# Shaping a minibinder against XisI

Our target is the XisI protein from Cyanobacteriota.

Target sequence: MEKLTDKLTHYQQIVQQLLTGYAQSKPAYGELEVETIFDTQRNHYQIVHLGWHHKRWVHHCVMHLDIRNEKIWILYNSTEHDIADDLVNLGVPKQDIVLGFYPPFMREMSDYAVG

Starting binder sequence: MKEFIDAIKAIFGPNSHVEVVPDESDPDAIRVVVTNKETGDVVSDPIALELVERWKEELAQGAKRLPRVVQRKVKELAKIQERMAERRRRERRR

Predicted structure:
């Protein structure tokens, strides 16, 4: 059984809390479902939109976070939620947040961690 | 879409080229791509189409500003691009 650190457990709780709350917002289009997909063993956290919109089957990820080396990596976010700011407001230091959707040279220019 | 691009151009200023392309990861999102005309540096970020459409409806009802989350995304991109340009100028001085 893998041993979890207090910091990792804390960040897991924050990430799951945030994404669960975000998932309660309904998409503007149709009757799409919003699902959270949490893998706490490998630390992958996603929000997926899925369902029928008119005659199209919709299935795509709108948000993806990882926890890597006790930092929160934001890997994708097309939603209205400002994840990085929300994490800071919950007490996550900026040096523990990585804008992973940017290449490293852009991360160097951000106020957040490079990795 | 022109109104959306113009609002973003207003934040970046005239030395930037702003375009909108499909996002490869989310078919219901666009990707805002901004190129610094002098350096060629490119920054980009995805935005859900529903946010753009919601804003167009608000604009028709008299709203004048981009949605808050879009403003924050665009301002973060602008900050990064300016810092990249500033680093290039510093490196050229010696």

Every structure and outcome here is a computed prediction, with no experiment to confirm it.

## The central strand and its surroundings

We begin by changing valine 69 to methionine in the binder's third helix, and the modelled interface is about as good as before. Val69 rests against the target's Glu80, and the longer methionine also reaches target Asp82. Elsewhere, a binder loop rearranges its contacts with target Tyr76. The extra reach brings no net benefit, so the starting design remains our template, the best design so far and the one we mutate next.

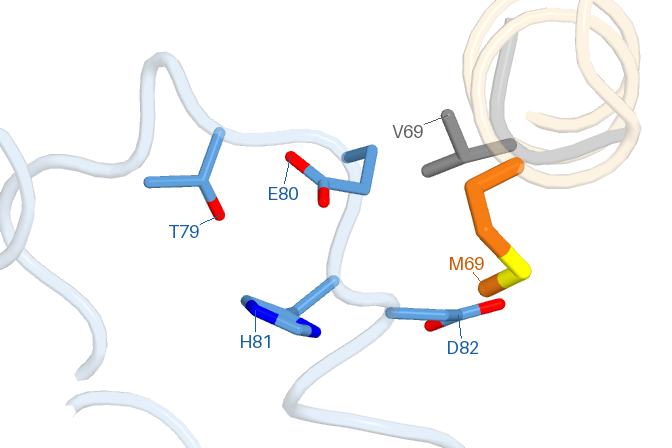
Valine 69 to methionine near target Glu80 and Asp82, with the old side chain in gray, the new one in orange and target residues in blue. Dashes in these pictures mark polar contacts in a single prediction; only those that persist from model to model count as bonds in the text.

Now take isoleucine 47 to histidine, on the binder's third strand. This mutant underperforms in silico. Ile47 only grazes target Ser78, and the mutant cannot be placed on the target with confidence. Isoleucine suits strands well, so perhaps it matters more for the binder's own shape than for direct contact.

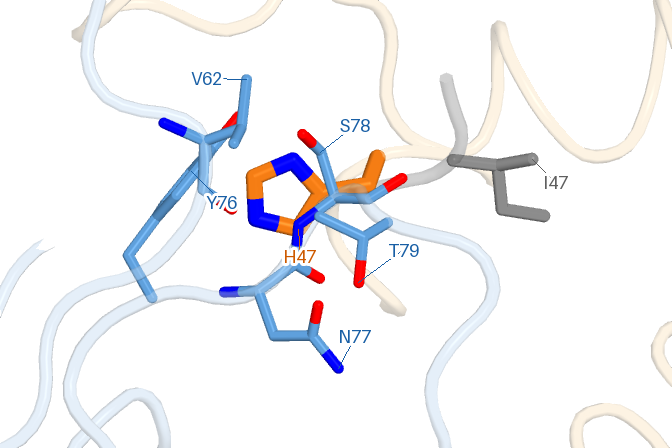
Isoleucine 47 to histidine, overlaid on the template's pose near target Tyr76, Asn77 and Ser78.

In the second helix, glutamate 53 to arginine makes little difference to the calculation. The glutamate hydrogen bonds to target Tyr29, while the arginine finds no lasting partner. That bond appears dispensable, but we have gained nothing and keep Glu53.

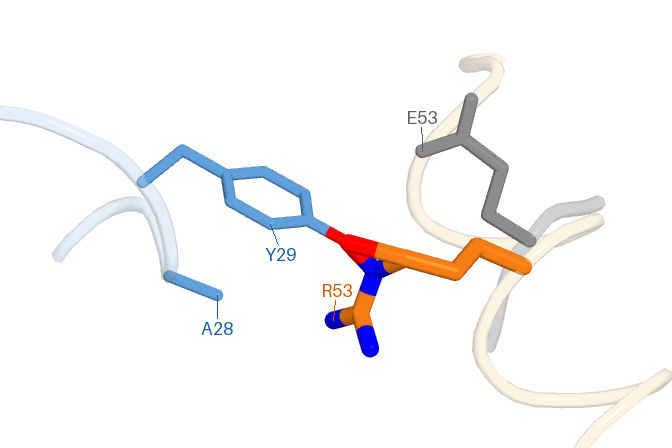
Glutamate 53 to arginine, beside target Ala28 and Tyr29.

Next we pair isoleucine 47 to glutamine with lysine 73 to serine, and the calculation strongly disfavors the result. In the template, Lys73 reaches from the third helix to hydrogen bond with the backbone of target Asn77. Serine is probably too short for that, and glutamine replaces a hydrophobic strand residue with a polar one. With no reliable pose and two mutations at once, we cannot apportion the damage.

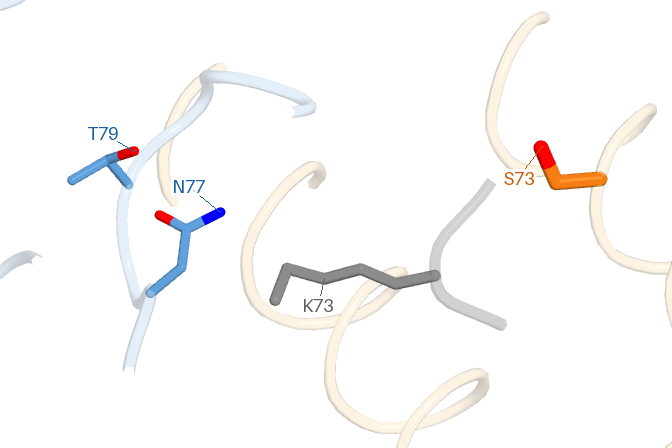
Lysine 73 to serine, overlaid on the template's pose near target Asn77 and Thr79.

What about alanine 48 to aspartate, on the third strand? The modelled interface deteriorates. Ala48 makes a backbone-to-backbone hydrogen bond with target Ser78, so the chains come very close here. The mutant's placement is uncertain, but a short, charged side chain may be costly where it has little access to water.

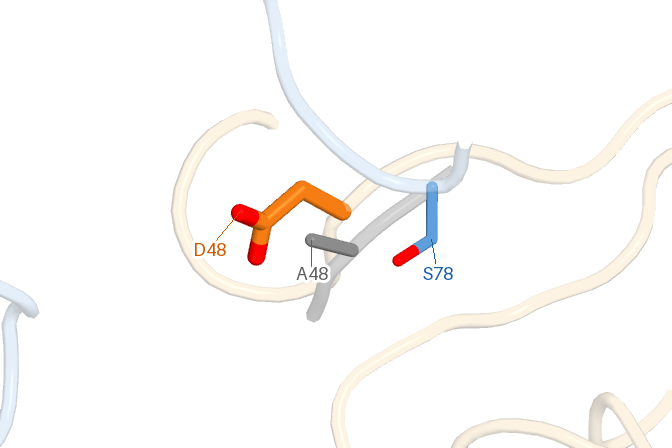
Alanine 48 to aspartate, next to target Ser78.

Out in a binder loop, aspartate 23 to proline comes out roughly level in silico. Asp23 touches and hydrogen bonds to target Tyr76, and proline does neither. The binder's Asp26 picks up a hydrogen bond to that tyrosine while giving up one to target Ser78, which suggests that this loop can trade partners cheaply. The template stays as it is.

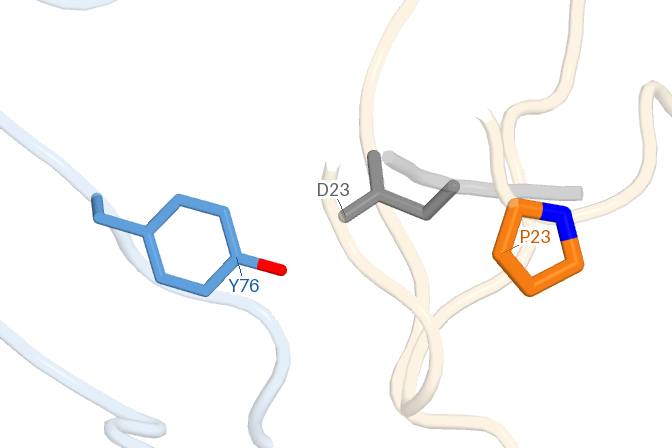
Aspartate 23 to proline, next to target Tyr76.

## The face of the third helix

Here we change glutamate 76 to glutamine, and the mutant is favored by the calculation. Both side chains sit at the fringe of contact with target Leu99, Ser110 and Tyr112. The glutamate also lies near target Asp111, whereas the glutamine brushes target Tyr102, and the binder's Asp45 now touches and hydrogen bonds to that tyrosine. A plausible reading is that a neutral amide of similar size relieves repulsion between acids. Gln76 joins the template.

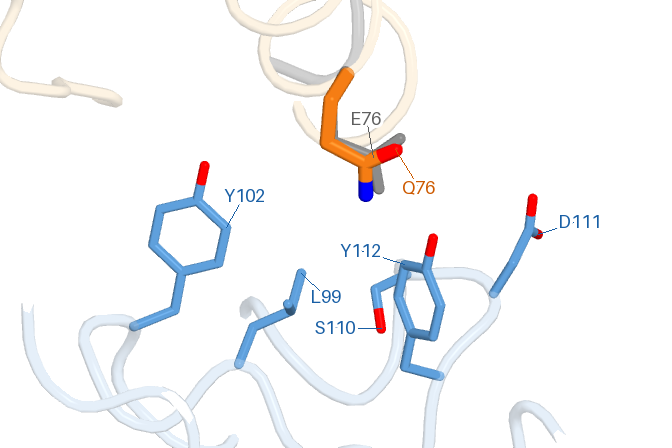
Glutamate 76 to glutamine, among target Leu99, Tyr102, Ser110, Asp111 and Tyr112.

Further along, we combine isoleucine 80 to threonine with arginine 87 to glycine. The modelled interface deteriorates sharply. Ile80 nestles among target Tyr102, Met106, Met109 and Ser110, while Arg87 forms a salt bridge with target Glu108 and lies against Met109. No dependable pose emerges for the mutant. Threonine offers less hydrophobic surface, and glycine both removes the charge and tends to loosen helices, so either mutation could be responsible.

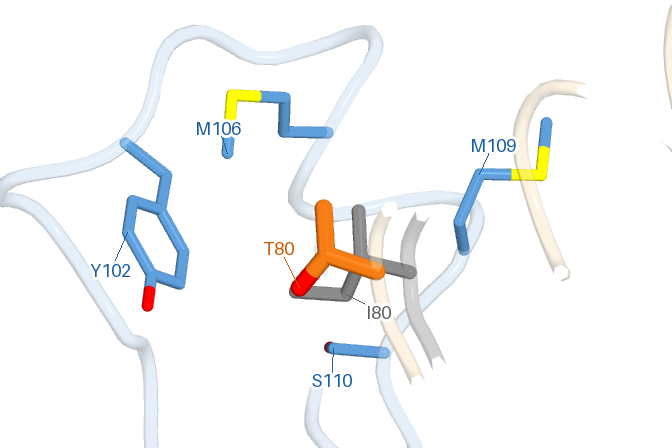
Isoleucine 80 to threonine, overlaid on the template's pose against target Tyr102, Met106, Met109 and Ser110.

Lysine 73 to leucine, on its own, is expected to reduce affinity. Leucine is comfortable in a helix, but its side chain cannot donate the hydrogen bond that lysine gives to the backbone of target Asn77. The mutant has no trustworthy placement, so we can only infer that a long side chain with a polar tip is useful here.

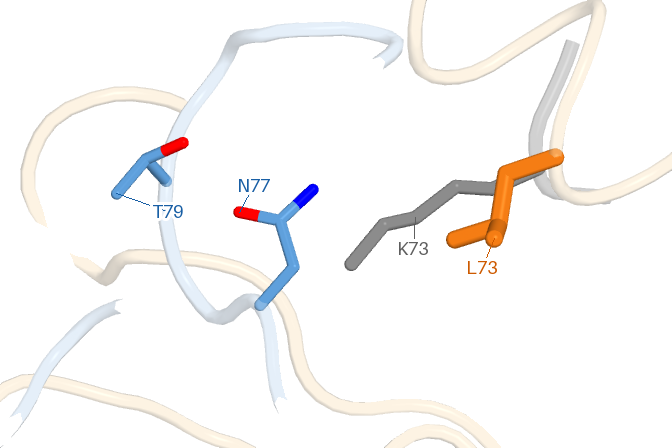
Lysine 73 to leucine, near target Asn77 and Thr79.

With lysine 79 to asparagine and isoleucine 80 to leucine together, the design underperforms in silico. Asn79 loses the salt bridge to target Asp111. Leu80 still meets target Tyr102 and Met109, but no longer Met106 or Ser110. Notice that leucine and isoleucine have the same atoms and differ only in branching, which may matter on a closely fitted patch. Either loss could explain the outcome, and we keep neither mutation.

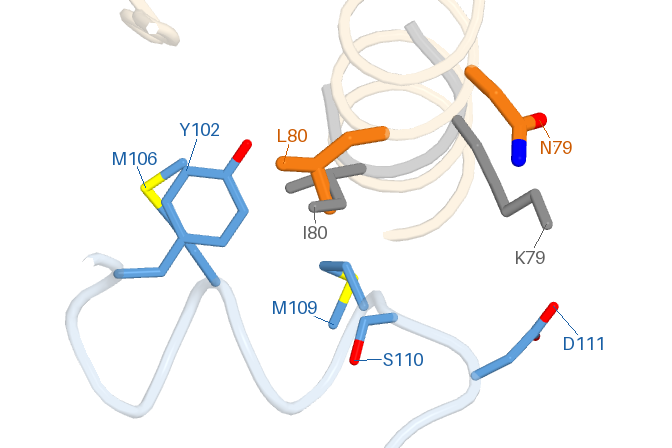
Lysine 79 to asparagine and isoleucine 80 to leucine, facing target Tyr102, Met106, Met109 and Asp111.

## In and around the strand contact

Back on the third strand, alanine 48 to leucine is disfavored by the calculation. The backbone hydrogen bond to target Ser78 survives, and leucine adds packing against both Ser78 and its neighbor Thr79. Meanwhile the binder's Asp26 loses its contacts with target Tyr76 and Ser78. This exchange does not clearly explain the result, but it shows that added packing need not improve a design.

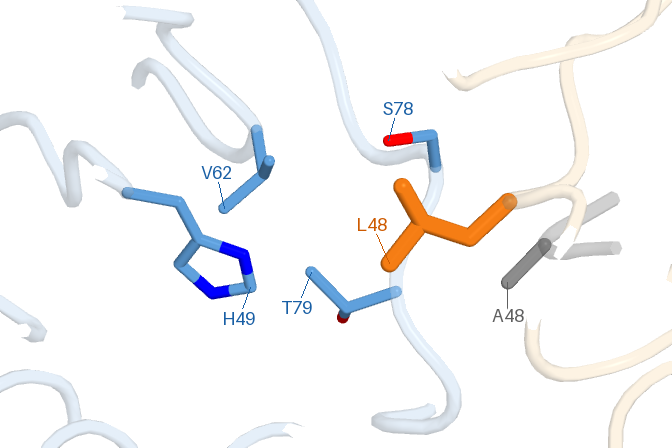
Alanine 48 to leucine, near target His49, Val62, Ser78 and Thr79.

Now try alanine 48 to arginine along with arginine 72 to serine. Predicted affinity hardly moves. Arg48 keeps the backbone bond, hydrogen bonds to target His60 and lies against target Val62 and Ser78. On the third helix, Ser72 replaces salt bridges to target Asp82 and Asp85 with a hydrogen bond to Asp82. A gain may be cancelling a loss, or both mutations may be neutral. Neither is carried forward.

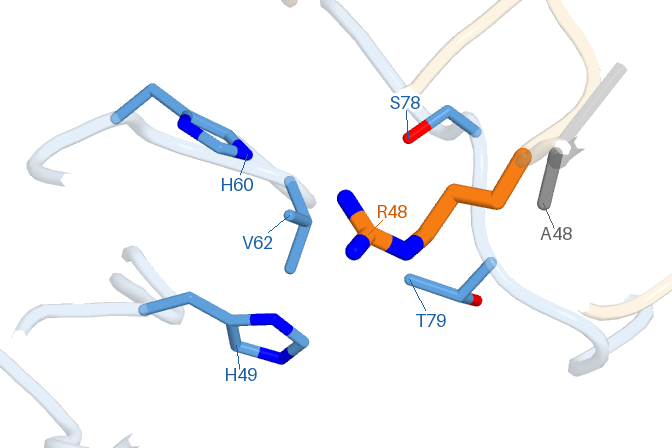
Alanine 48 to arginine, near target His60, Val62 and Ser78.

Serine 44 to alanine, earlier in the same strand, performs much like the template in silico. Either residue makes only glancing contact with target Tyr102, so the hydroxyl seems to contribute little, and we leave Ser44 in place. The binder's Asp26 again loses its hydrogen bond to target Ser78, this time without a penalty, which cautions us against blaming that loss elsewhere.

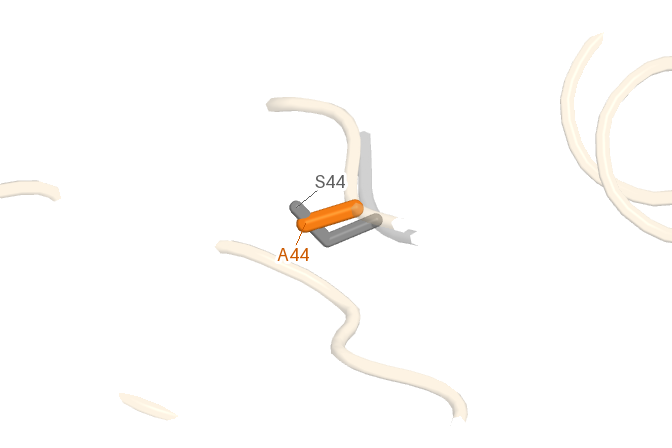
Serine 44 to alanine, with no target residue close enough to be drawn.

On the second strand we change alanine 29 to aspartate, and the modelled interface deteriorates. Alanine scarcely reaches target Ser78, whereas aspartate hydrogen bonds to both target Tyr76 and Ser78, as the binder's Asp26 loses contacts with them. One possibility is that another acid near the binder's Asp26 and Asp28 costs more in repulsion and lost hydration than its bonds return. Ala29 stays.

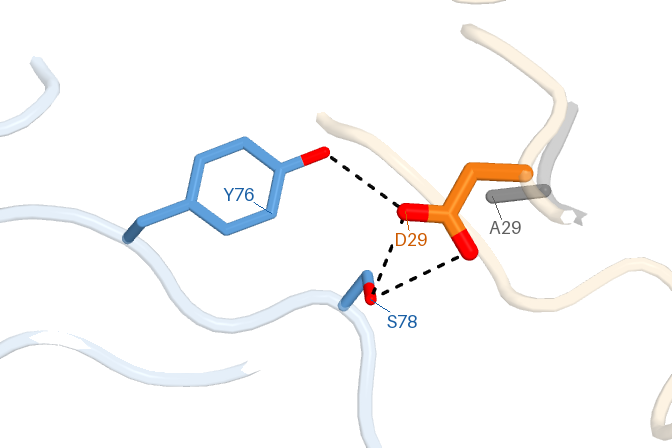
Alanine 29 to aspartate, beside target Tyr76 and Ser78.

## The surfaces around target Tyr29 and Tyr102

Glutamate 50 to tyrosine, in the second helix, leaves expected affinity about where it was. Glu50 leans on target Ala28, and the aromatic ring extends that contact to target His49 and Glu80. The binder's Ala48 and Leu51 gain packing too, while its Ser25 and Asp26 let go of target Tyr76. The reshuffle offers no clear advantage, and the template is unchanged.

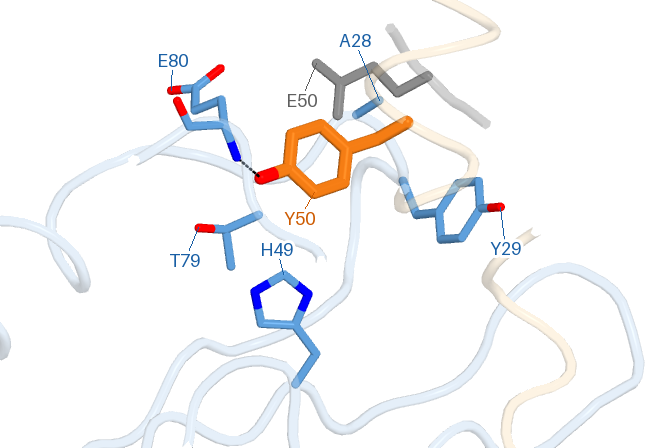
Glutamate 50 to tyrosine, near target Ala28, His49 and Glu80.

In the third helix, leucine 77 to isoleucine outperforms the template in silico. Leu77 sits against target Tyr102, and isoleucine actually touches it less. Around it, however, the binder's Val43 gains contact with that tyrosine, its Gln76 with target Leu99, and its Arg72 with target Asp82, although the Asp26 loop gives up some contacts. The different branching may let the neighbors settle closer. We carry Ile77 forward alongside Gln76.

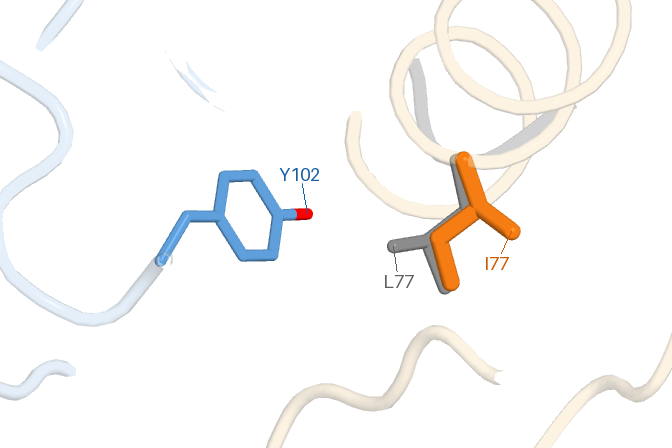
Leucine 77 to isoleucine, next to target Tyr102.

Next come alanine 48 to proline and glutamate 50 to aspartate, and together they improve the modelled interface. Proline has no backbone amide hydrogen, and the bond to target Ser78 disappears, but its ring lies against target Ser78, Thr79 and Glu80. The shorter Asp50 gives up a hydrogen bond to the backbone of target Ala28, touches both Ala28 and Tyr29, and bonds to that tyrosine through its own backbone. The binder's Asp26 also regains target Ser78.

Proline may stiffen the end of the strand in a shape that fits, but neither mutation is tested alone, so the credit belongs to the pair. Both enter the template.

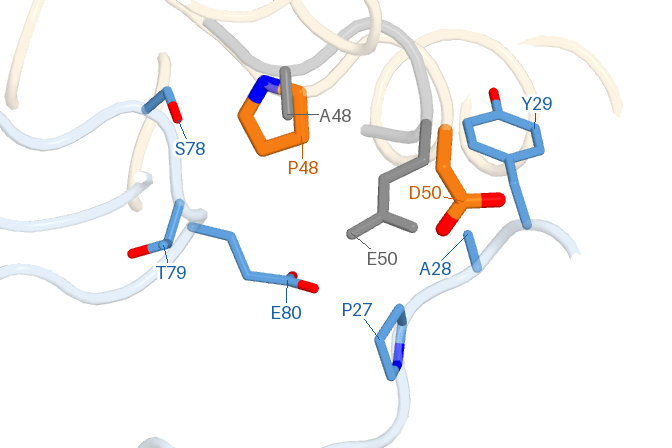
Alanine 48 to proline and glutamate 50 to aspartate, with target Ala28, Tyr29, Ser78, Thr79 and Glu80.

On the third strand, valine 43 to tryptophan is expected to reduce affinity. Valine already contacts target Tyr102 and Met106, and tryptophan keeps both while adding a hydrogen bond to the tyrosine. Across the interface, though, the binder's Asp50 now sits close to target Glu80, acid against acid. The bulky ring may shift the binder into a less favorable position, and we retain Val43.

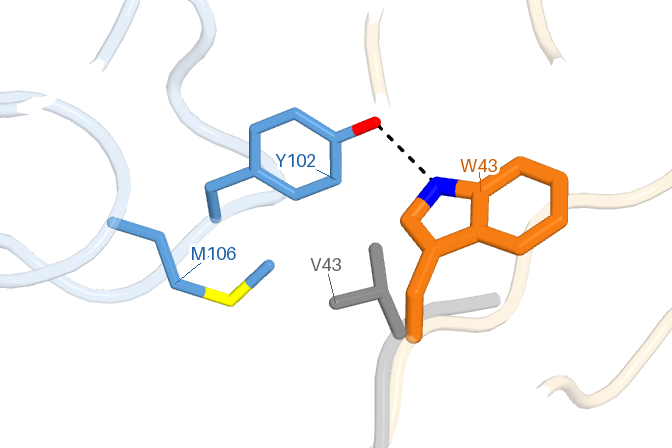
Valine 43 to tryptophan, against target Tyr102 and Met106.

## The interface as a whole

The best design carries alanine 48 to proline, glutamate 50 to aspartate, glutamate 76 to glutamine and leucine 77 to isoleucine. It outperforms the start in silico by a wide margin, and its interface is predicted with confidence.

Final binder sequence: MKEFIDAIKAIFGPNSHVEVVPDESDPDAIRVVVTNKETGDVVSDPIPLDLVERWKEELAQGAKRLPRVVQRKVKQIAKIQERMAERRRRERRR

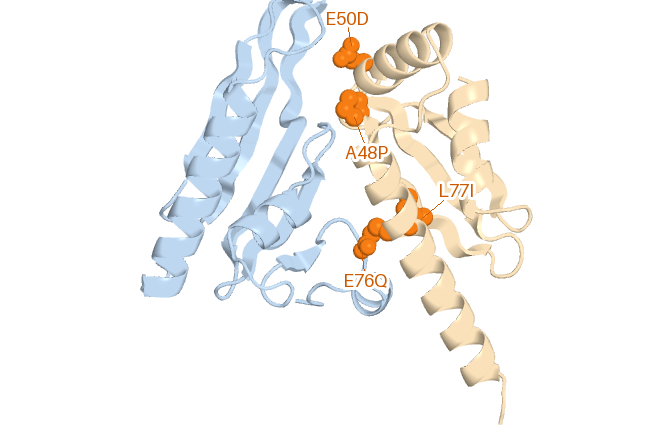
The final complex, with the target in pale blue, the binder in pale orange and the side chains that differ from the start as orange spheres.

So what does XisI want from a binder? The predictions favor well-fitted hydrophobic side chains over the target's Tyr102, Phe105, Met106 and Met109, supplied here by Val43, Ile80 and Met84. Beside these they prefer isoleucine to leucine at binder position 77, and neutral glutamine to glutamate at 76.

The favored design also meets the target's acids with long, positive side chains: binder Arg54 pairs with target Glu80, Arg72 with target Asp82 and Asp85, Lys79 and Arg83 with target Asp111, and Arg87 with target Glu108. None of these bridges is tested in isolation. Binder Lys73 is worth keeping as well, although its original hydrogen bond is not among the final contacts.

Along target Ser78 to Glu80 and at target Ala28 and Tyr29, the calculation favors the compact pair of Pro48 and Asp50, with Ile47 retained beside them. The binder loop that meets target His60 and Tyr76 appears more forgiving about its exact contacts.

The predictions discourage polar replacements at binder position 47, aspartate at 29 or 48, leucine at 48 or 73, tryptophan at 43, and replacing Ile80 together with a nearby basic residue. Several mutants add contacts and gain nothing, so on this surface the calculation seems to reward modest adjustments of shape and charge more than added bulk.